# Side-chain swaps in a minibinder against dimethylmenaquinone methyltransferase

The target is dimethylmenaquinone methyltransferase from Halobacteria.

Target sequence: METLASDIEPVHSDCTFAGTVRTVVLDPSALWAPVQTLDTAHEDEVLVVDTNDNVEEAVWGELLSTYATAIGVRGMVTNGAVRDIAGVRDLGFPVFARAVTPHGPSGRDEVERNVPVTVGGTSIDSGDVLVGDESGVVAINRDAVEEVTTAAETVARTEREVDRLIDEGQSLEGAFDDAGMD

Starting binder sequence: SEEEARETAEQIQTVKALIRRLLKQAREVDEELKEDDLDDEEREAKIEKLYSILEELLKALKRLVALKRKRRRQ

The predicted pose of the binder on its target:
């Protein structure tokens, strides 16, 4: 279990997520790269985007956050830059980044998926679990998951029950009470 | 009500169909942009077309998010 470096920061105050990692290595590309980033993402995943610490152009913004929200992706984490912070905050989509910039993509079209990455000084693979809140991001590699899984299965079952109750129109506070958060 | 929930579900399906069409169009333009034989004018025109598609995609995605949130309240 490793904590990502503190220069990977939430871009708004409501950034809380947990999910299974899908990694992407991305040099910023022209206009399609944002959609290509989500091409293989699935519900309940978290995207980890490795820009090799390039912060000169944004690799994420409102379009990708809206798309990710619509398909059930739980958040994204990058060692790069992002933009459209007001729109991302209004949407409520969790984004953790090293920088914020208005500058858009420069037109390079290179994407690698599901390869090991290093983000926030931490080696991260697809299949790892990331958990993030206002204090930062913690990575749990899949080799360690079995030791954590007994406690995490109890927490995840409770979280899924809370999510189900929210879908039934209950308040978040009421959903916690019904799920019996022990 | 049941009628409101049915209407929302129908609107969701309509917006999903639009999103699928827009994604297909954007992918097609993106593939055309990879061609080596485009001159600068052709490339600029395709980039403008892609921007237009992405603007419509954002509108459709925002509507889908709003509809899914409305369904949860019903």
């Amino acid at each position: 279990m490793e904590t990502l470096a503190s220069d990977i920061e939430p871009v708004h105050s409501d950034c809380t997520f947990a999910g299974t990692v899908r990694t992407v290595v991305l040099d910023p590309s022209a206009l399609w790269a944002p959609v290509q980033t989500l091409d293989t993402a699935h519900e309940d995943e978290v995207l980890v985007v490795d820009t090799n610490d390039n912060v000169e152009e944004a690799v994420w913004g409102e379009l990708l956050s809206t798309y990710a929200t619509a398909i059930g992706v739980r958040g994204m984490v990058t060692n790069g830059a992002v933009r459209d912070i007001a729109g991302v905050r209004d949407l409520g989509f969790p984004v953790f980044a090293r920088a914020v910039t208005p500058h858009g993509p420069s037109g390079r079209d290179e994407v690698e998926r599901n390869v090991p990455v290093t983000v926030g000084g931490t080696s991260i693979d697809s299949g790892d679990v990331l958990v993030g809140d206002e204090s930062g991001v913690v990575a749990i590699n899949r080799d360690a998951v079995e030791e954590v899984t007994t406690a995490a299965e109890t927490v995840a079952r409770t979280e899924r029950e809370v999510d189900r109750l929210i879908d039934e129109g209950q308040s978040l506070e009421g959903a916690f009470d019904d799920a019996g958060m022990d | 009500s049941e009628e409101e929930a049915r209407e929302t579900a129908e609107q969701i399906q309509t917006v999903k169909a639009l999103i699928r069409r827009l994604l297909k169009q954007a992918r097609e333009v993106d593939e055309e942009l990879k061609e080596d034989d485009l001159d600068d004018e052709e490339r600029e025109a395709k980039i403008e077309k892609l921007y237009s598609i992405l603007e419509e995609l954002l509108k459709a995605l925002k509507r889908l998010v709003a509809l899914k949130r409305k369904r949860r309240r019903q």

All structures and binding changes described here are computational predictions, not measurements.

## Round 1: L23F + D30M

Versus the starting design, which is the first template, L23F + D30M is predicted to bind far worse. In the binder's first helix, Leu23 rests against target Tyr67, while Asp30 lies against target Trp32 and near the like-charged Asp109. Methionine removes that possible repulsion, but the variant has no reliable pose, so neither swap can be singled out.

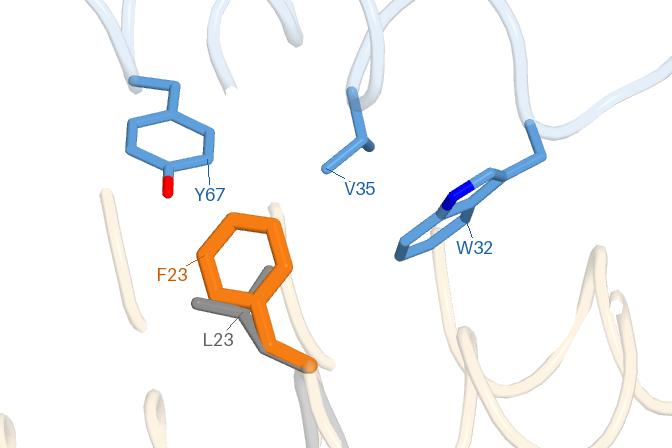
L23F, overlaid on the template pose near target Trp32, Val35 and Tyr67, with the old side chain gray, the new one orange and target residues blue. Dashes in these pictures mark polar contacts in a single prediction; some don't hold up in repeat predictions, and the text doesn't count them.

## Round 2: A26Y + R69I

The A26Y + R69I variant is expected to bind much more weakly than the template. Binder Ala26 touches target Trp32, and Arg69, late in the second helix, hydrogen-bonds to the backbone of target Leu91. Isoleucine's side chain cannot make that bond, and tyrosine adds bulk, but the placement is too uncertain to show which matters.

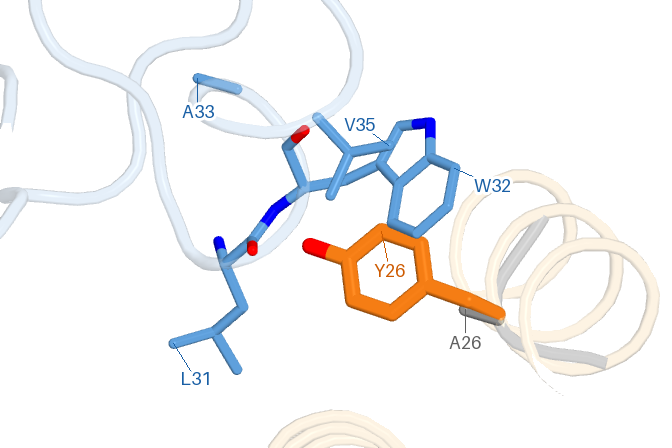
A26Y, overlaid on the template pose beside target Leu31, Trp32, Ala33 and Val35.

## Round 3: D30L + K62S

For D30L + K62S, the predicted outcome is a large loss of affinity. Binder Lys62 forms a salt bridge with target Glu62, which short, neutral serine cannot replace. Leucine removes the charge at binder position 30, as methionine did, and again the pair yields no dependable complex.

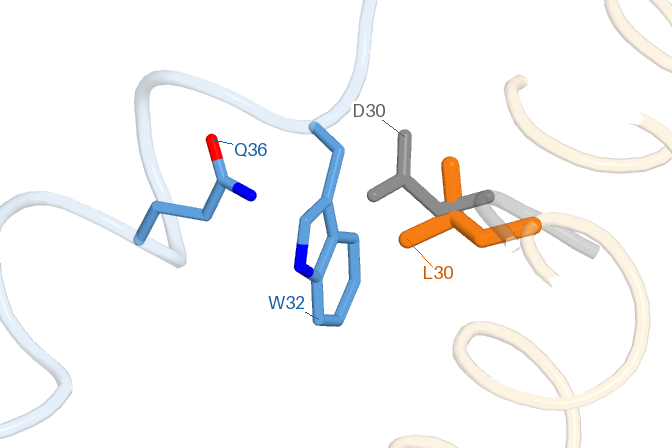
D30L, overlaid on the template pose near target Trp32 and Gln36.

## Round 4: L64V + R69E

Swapping in L64V + R69E gives a far weaker binder in the prediction. Valine has less reach than binder Leu64, which contacts target Ala70. Glutamate reverses the charge of binder Arg69 and cannot donate a hydrogen bond to the target's Leu91 backbone. Either could contribute, as no pose is well defined.

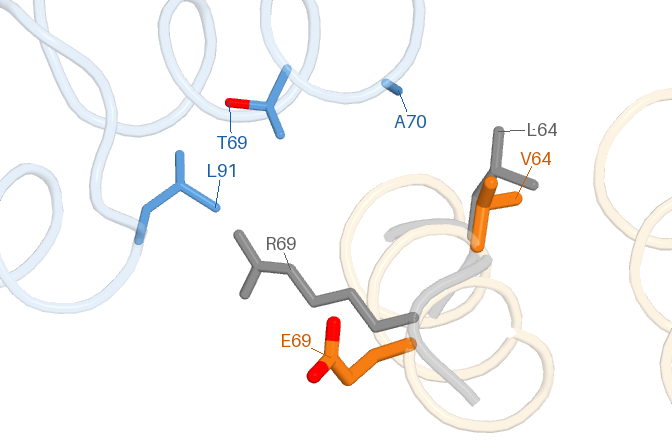
L64V + R69E, overlaid on the template pose near target Thr69, Ala70 and Leu91.

## Round 5: A26V + V65T

Relative to the template, A26V + V65T is expected to bind far worse. Valine adds a branched side chain beside target Trp32. Threonine keeps the shape of binder Val65 but brings a hydroxyl to its contact with target Thr69 and Ala70. Crowding and a poorly satisfied polar group are both possible, but the pose is unresolved.

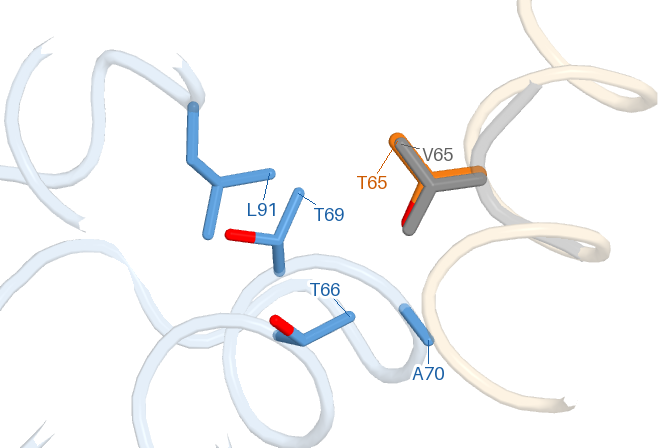
V65T, overlaid on the template pose near target Thr66, Thr69, Ala70 and Leu91.

## Round 6: I47F + Y51F

The I47F + Y51F variant is predicted to bind more weakly than the template. Neither second-helix position contacts the target consistently, before or after. Elsewhere, binder Ala26 and Leu54 lose target Trp32, and binder Leu50 loses target Leu31. The effect therefore appears indirect, perhaps through altered seating of the helices.

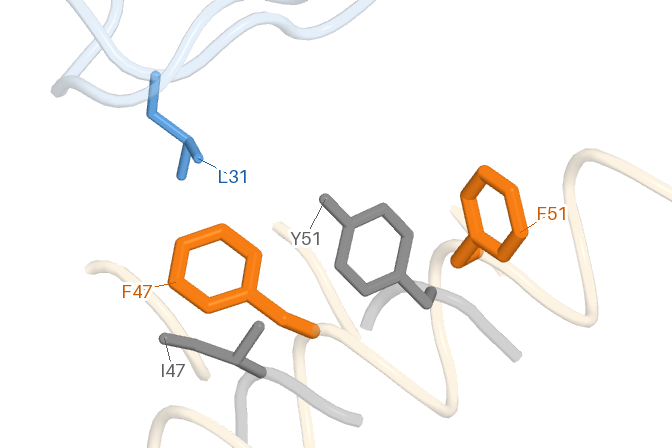
I47F + Y51F, shown with target Leu31.

## Round 7: K34H + L54M

The predicted outcome of K34H + L54M is a gain of affinity. Binder Lys34 trades its salt bridge with target Asp109 for histidine packing against Arg108. Binder Leu54 touches target Leu31, Trp32 and Leu63, whereas Met54 keeps only Leu63. Flexible methionine may settle more easily on this hydrophobic patch, but the contacts alone do not explain the gain. Both swaps enter the template.

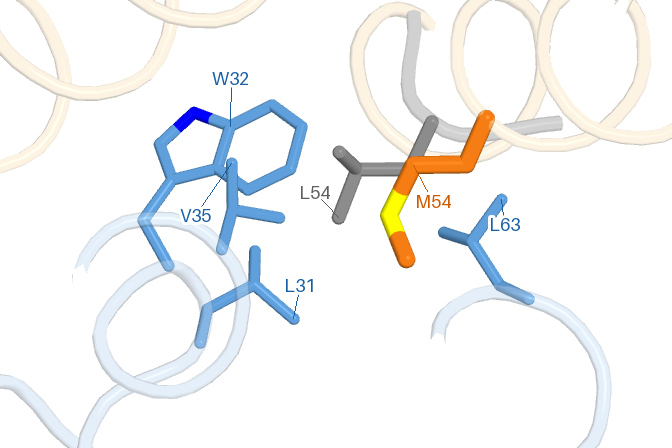
L54M, shown with target Leu31, Trp32, Val35 and Leu63.

## Round 8: A26Y + R71H

With A26Y + R71H swapped in, the binder is expected to bind about as well as the template. Binder Ala26 touches and hydrogen-bonds to target Trp32; tyrosine bonds to the Trp32 backbone and leans on Val35. Binder Leu23 gains contact with target Tyr67, and binder position 71 has no lasting contact either way. A large ring can thus fit at position 26 in this background, but neither swap is kept.

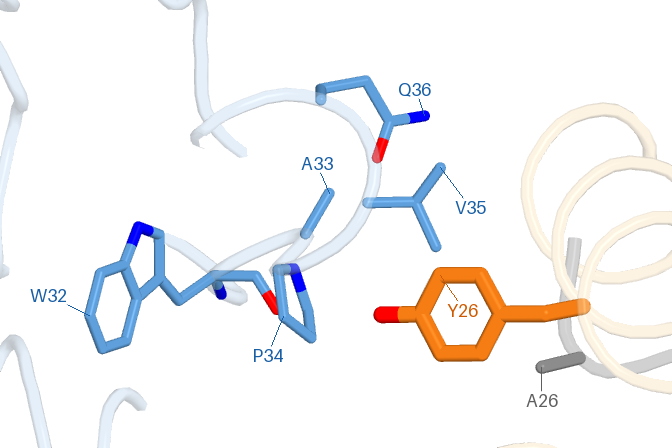
A26Y, shown with target Trp32, Ala33, Pro34, Val35 and Gln36.

## Round 9: K62L + L64Y

Against the template, K62L + L64Y is predicted to bind far worse. Leucine removes binder Lys62's salt bridge to target Glu62, and tyrosine puts a bulky ring where Leu64 meets target Ala70. No credible pose emerges. The result echoes round 3 and suggests that the charge pair matters, although neither round isolates it.

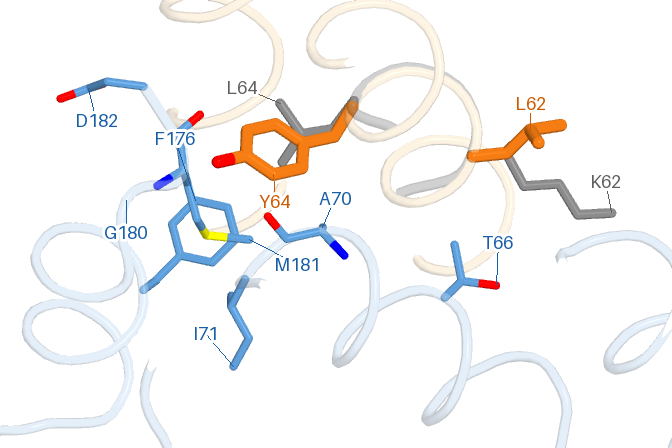
K62L + L64Y, overlaid on the template pose near target Thr66, Ala70, Ile71 and Phe176.

## Round 10: M54L + K68F

The M54L + K68F variant is expected to show much weaker binding than the template. Binder Met54, beside target Leu63, reverts to leucine, and phenylalanine removes the amine available for Lys68's hydrogen bond to the target's Ala70 backbone. The variant cannot be placed reliably. Since leucine supports a pose in the starting design, K68F is the likelier cause.

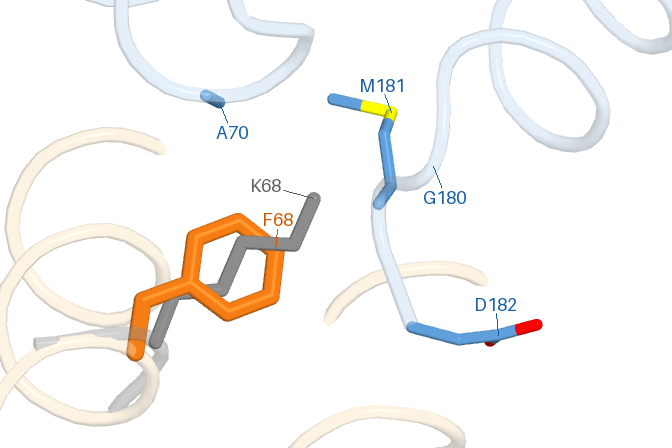
K68F, overlaid on the template pose near target Ala70, Gly180, Met181 and Asp182.

## Round 11: L22I + A26G

For L22I + A26G, the prediction is a large gain of affinity. Binder position 22 goes from no stable contact to grazing target Trp32, while glycine gives up Ala26's packing and hydrogen bond and only brushes that residue. The pose shifts: binder Ile53 and Leu57 now meet Trp32, and Leu23 meets target Tyr67. Removing the methyl group may let the tryptophan nestle against the second helix. Both swaps are carried forward.

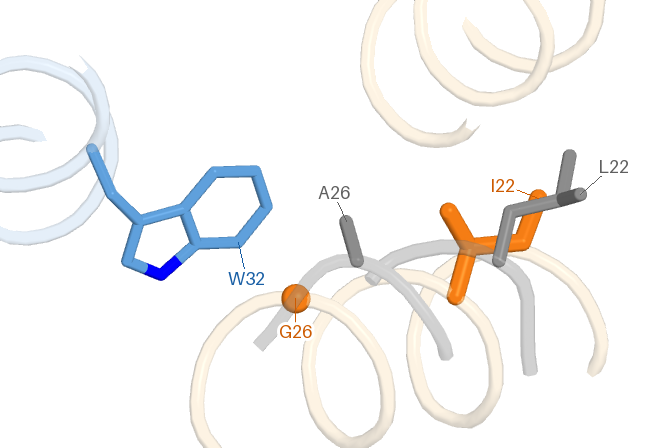
L22I + A26G, shown with target Trp32.

## Round 12: G26P + L61Y

Swapping in G26P + L61Y leaves a far weaker predicted binder. Proline replaces binder Gly26 beside target Trp32 and lacks the backbone NH that a helix needs. Tyrosine enlarges binder Leu61, which sits against target Thr66 and Tyr67. Helix distortion or crowding could be responsible, but there is no trustworthy pose to distinguish them.

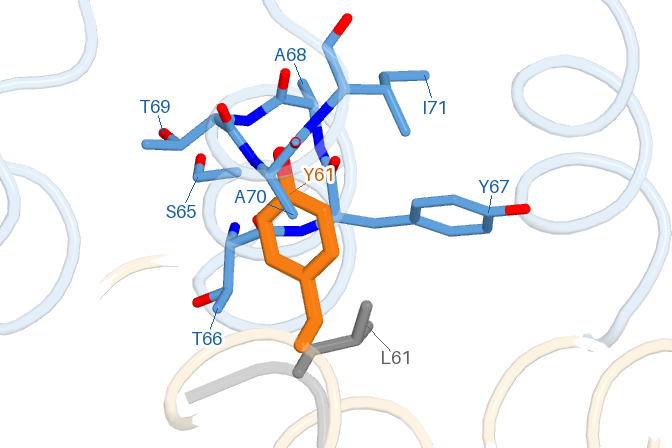
L61Y, overlaid on the template pose near target Thr66, Tyr67 and Ala70.

## Round 13: I22L + H34K

Versus the template, I22L + H34K is predicted to bind about equally well. Binder Leu22 skims target Trp32 just as isoleucine does. His34, which in this template hydrogen-bonds to target Asp109, becomes a lysine without a steady partner, and binder Ile53 loses Trp32. These reversions suggest that Gly26 and Met54 matter more to the earlier gains than their companion swaps. The template is unchanged.

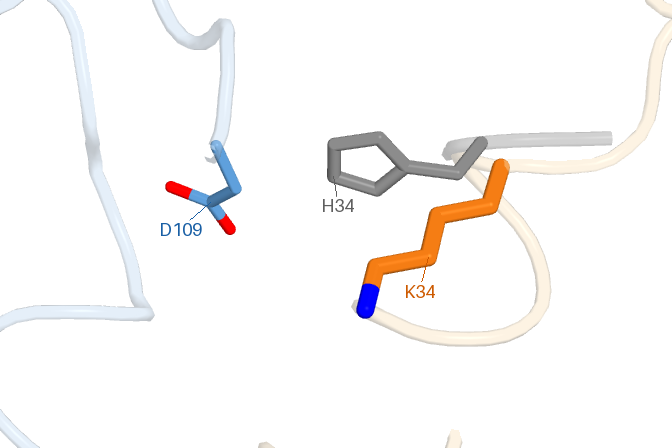
H34K, shown with target Asp109.

## Round 14: G26A + R27K

The G26A + R27K variant is predicted to bind far more weakly than the template. Binder Ala26 again rests on target Trp32, while Ile53 and Leu57 both lose it. Binder Arg27 only grazes target Trp32 and Gln36, and lysine only Trp32. The reversal of round 11's contacts supports the idea that this pose needs space at position 26, though R27K may contribute.

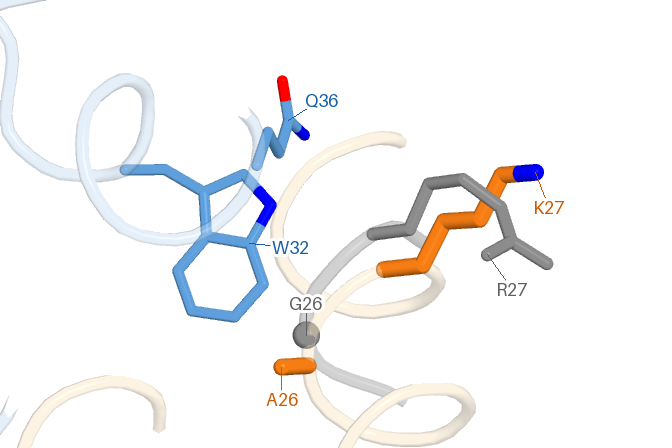
G26A + R27K, shown with target Trp32 and Gln36.

## Round 15: Y51W + I53E

For Y51W + I53E, a large loss of affinity is predicted. In this template, binder Tyr51 contacts target Leu31 and hydrogen-bonds to the Pro105 backbone, and binder Ile53 lies against target Trp32. Tryptophan is larger and lacks the hydroxyl, while glutamate brings charge to a hydrophobic contact. Both are plausible liabilities, and the binding mode is left uncertain.

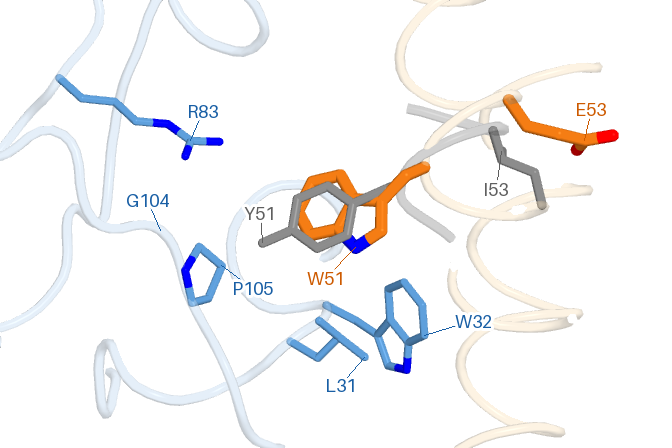
Y51W + I53E, overlaid on the template pose near target Leu31, Trp32, Arg83, Gly104 and Pro105.

## Round 16: I53V + L61F

With I53V + L61F swapped in, the binder ends up far weaker in the model. Binder Val53 still reaches target Trp32, and Phe61 adds target Leu63 to its contacts with Thr66 and Tyr67. Binder Val65 gains target Thr66 and Lys68 gains packing against Ala70, but Leu23 loses Tyr67 and Leu57 loses Leu63. The ring may displace its neighbors, although the smaller valine could share the blame.

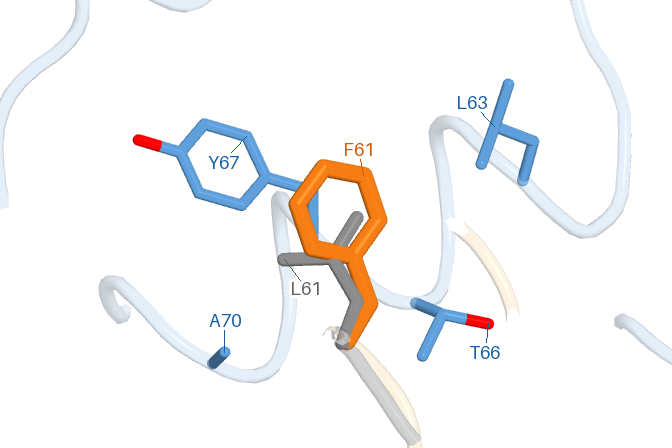
L61F, shown with target Leu63, Thr66, Tyr67 and Ala70.

## The final design and what the target favors

The best design is the round 11 template, carrying L22I + A26G + K34H + L54M. Its interface is modelled with confidence, and it is predicted to bind far better than the start.

Final binder sequence: SEEEARETAEQIQTVKALIRRILKQGREVDEELHEDDLDDEEREAKIEKLYSIMEELLKALKRLVALKRKRRRQ

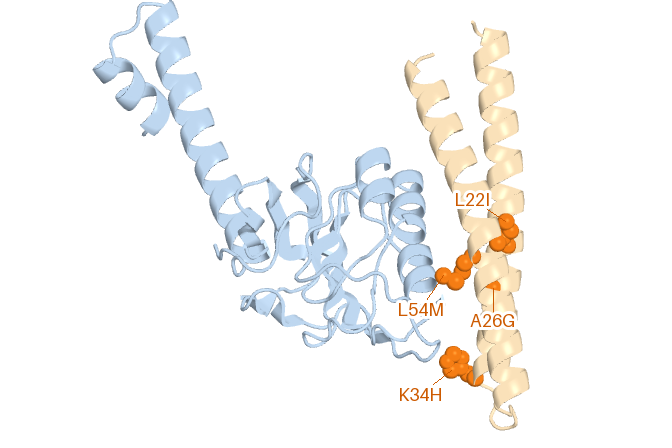
The final complex, with the target pale blue, the binder pale orange and the side chains that differ from the start as orange spheres.

The predictions favor hydrophobic side chains around target Leu31, Trp32 and Leu63, supplied by binder Leu23, Leu50, Tyr51, Ile53, Met54 and Leu57. Glycine at binder position 26 appears to make room for this arrangement, though tyrosine's tolerance in an earlier template shows that size is not the whole story. Along the target helix from Glu62 to Ala70, the favored design keeps medium-sized aliphatic residues: binder Leu58, Leu61, Leu64 and Val65.

Polar contacts complete the modelled interface. Binder Lys62 pairs with target Glu62, while binder Tyr51, Lys68 and Arg69 hydrogen-bond to the target backbone at Pro105, Ala70 and Leu91, respectively. Binder positions 22 and 34 appear more forgiving.

The predictions disfavor variants that remove the positive side chains at binder positions 62, 68 or 69, put aromatic rings at 23, 61 or 64, add charge at 53, replace Gly26 with alanine or proline, or make Asp30 hydrophobic. Every swap was tested in a pair, so these cautions are inferences from the combinations.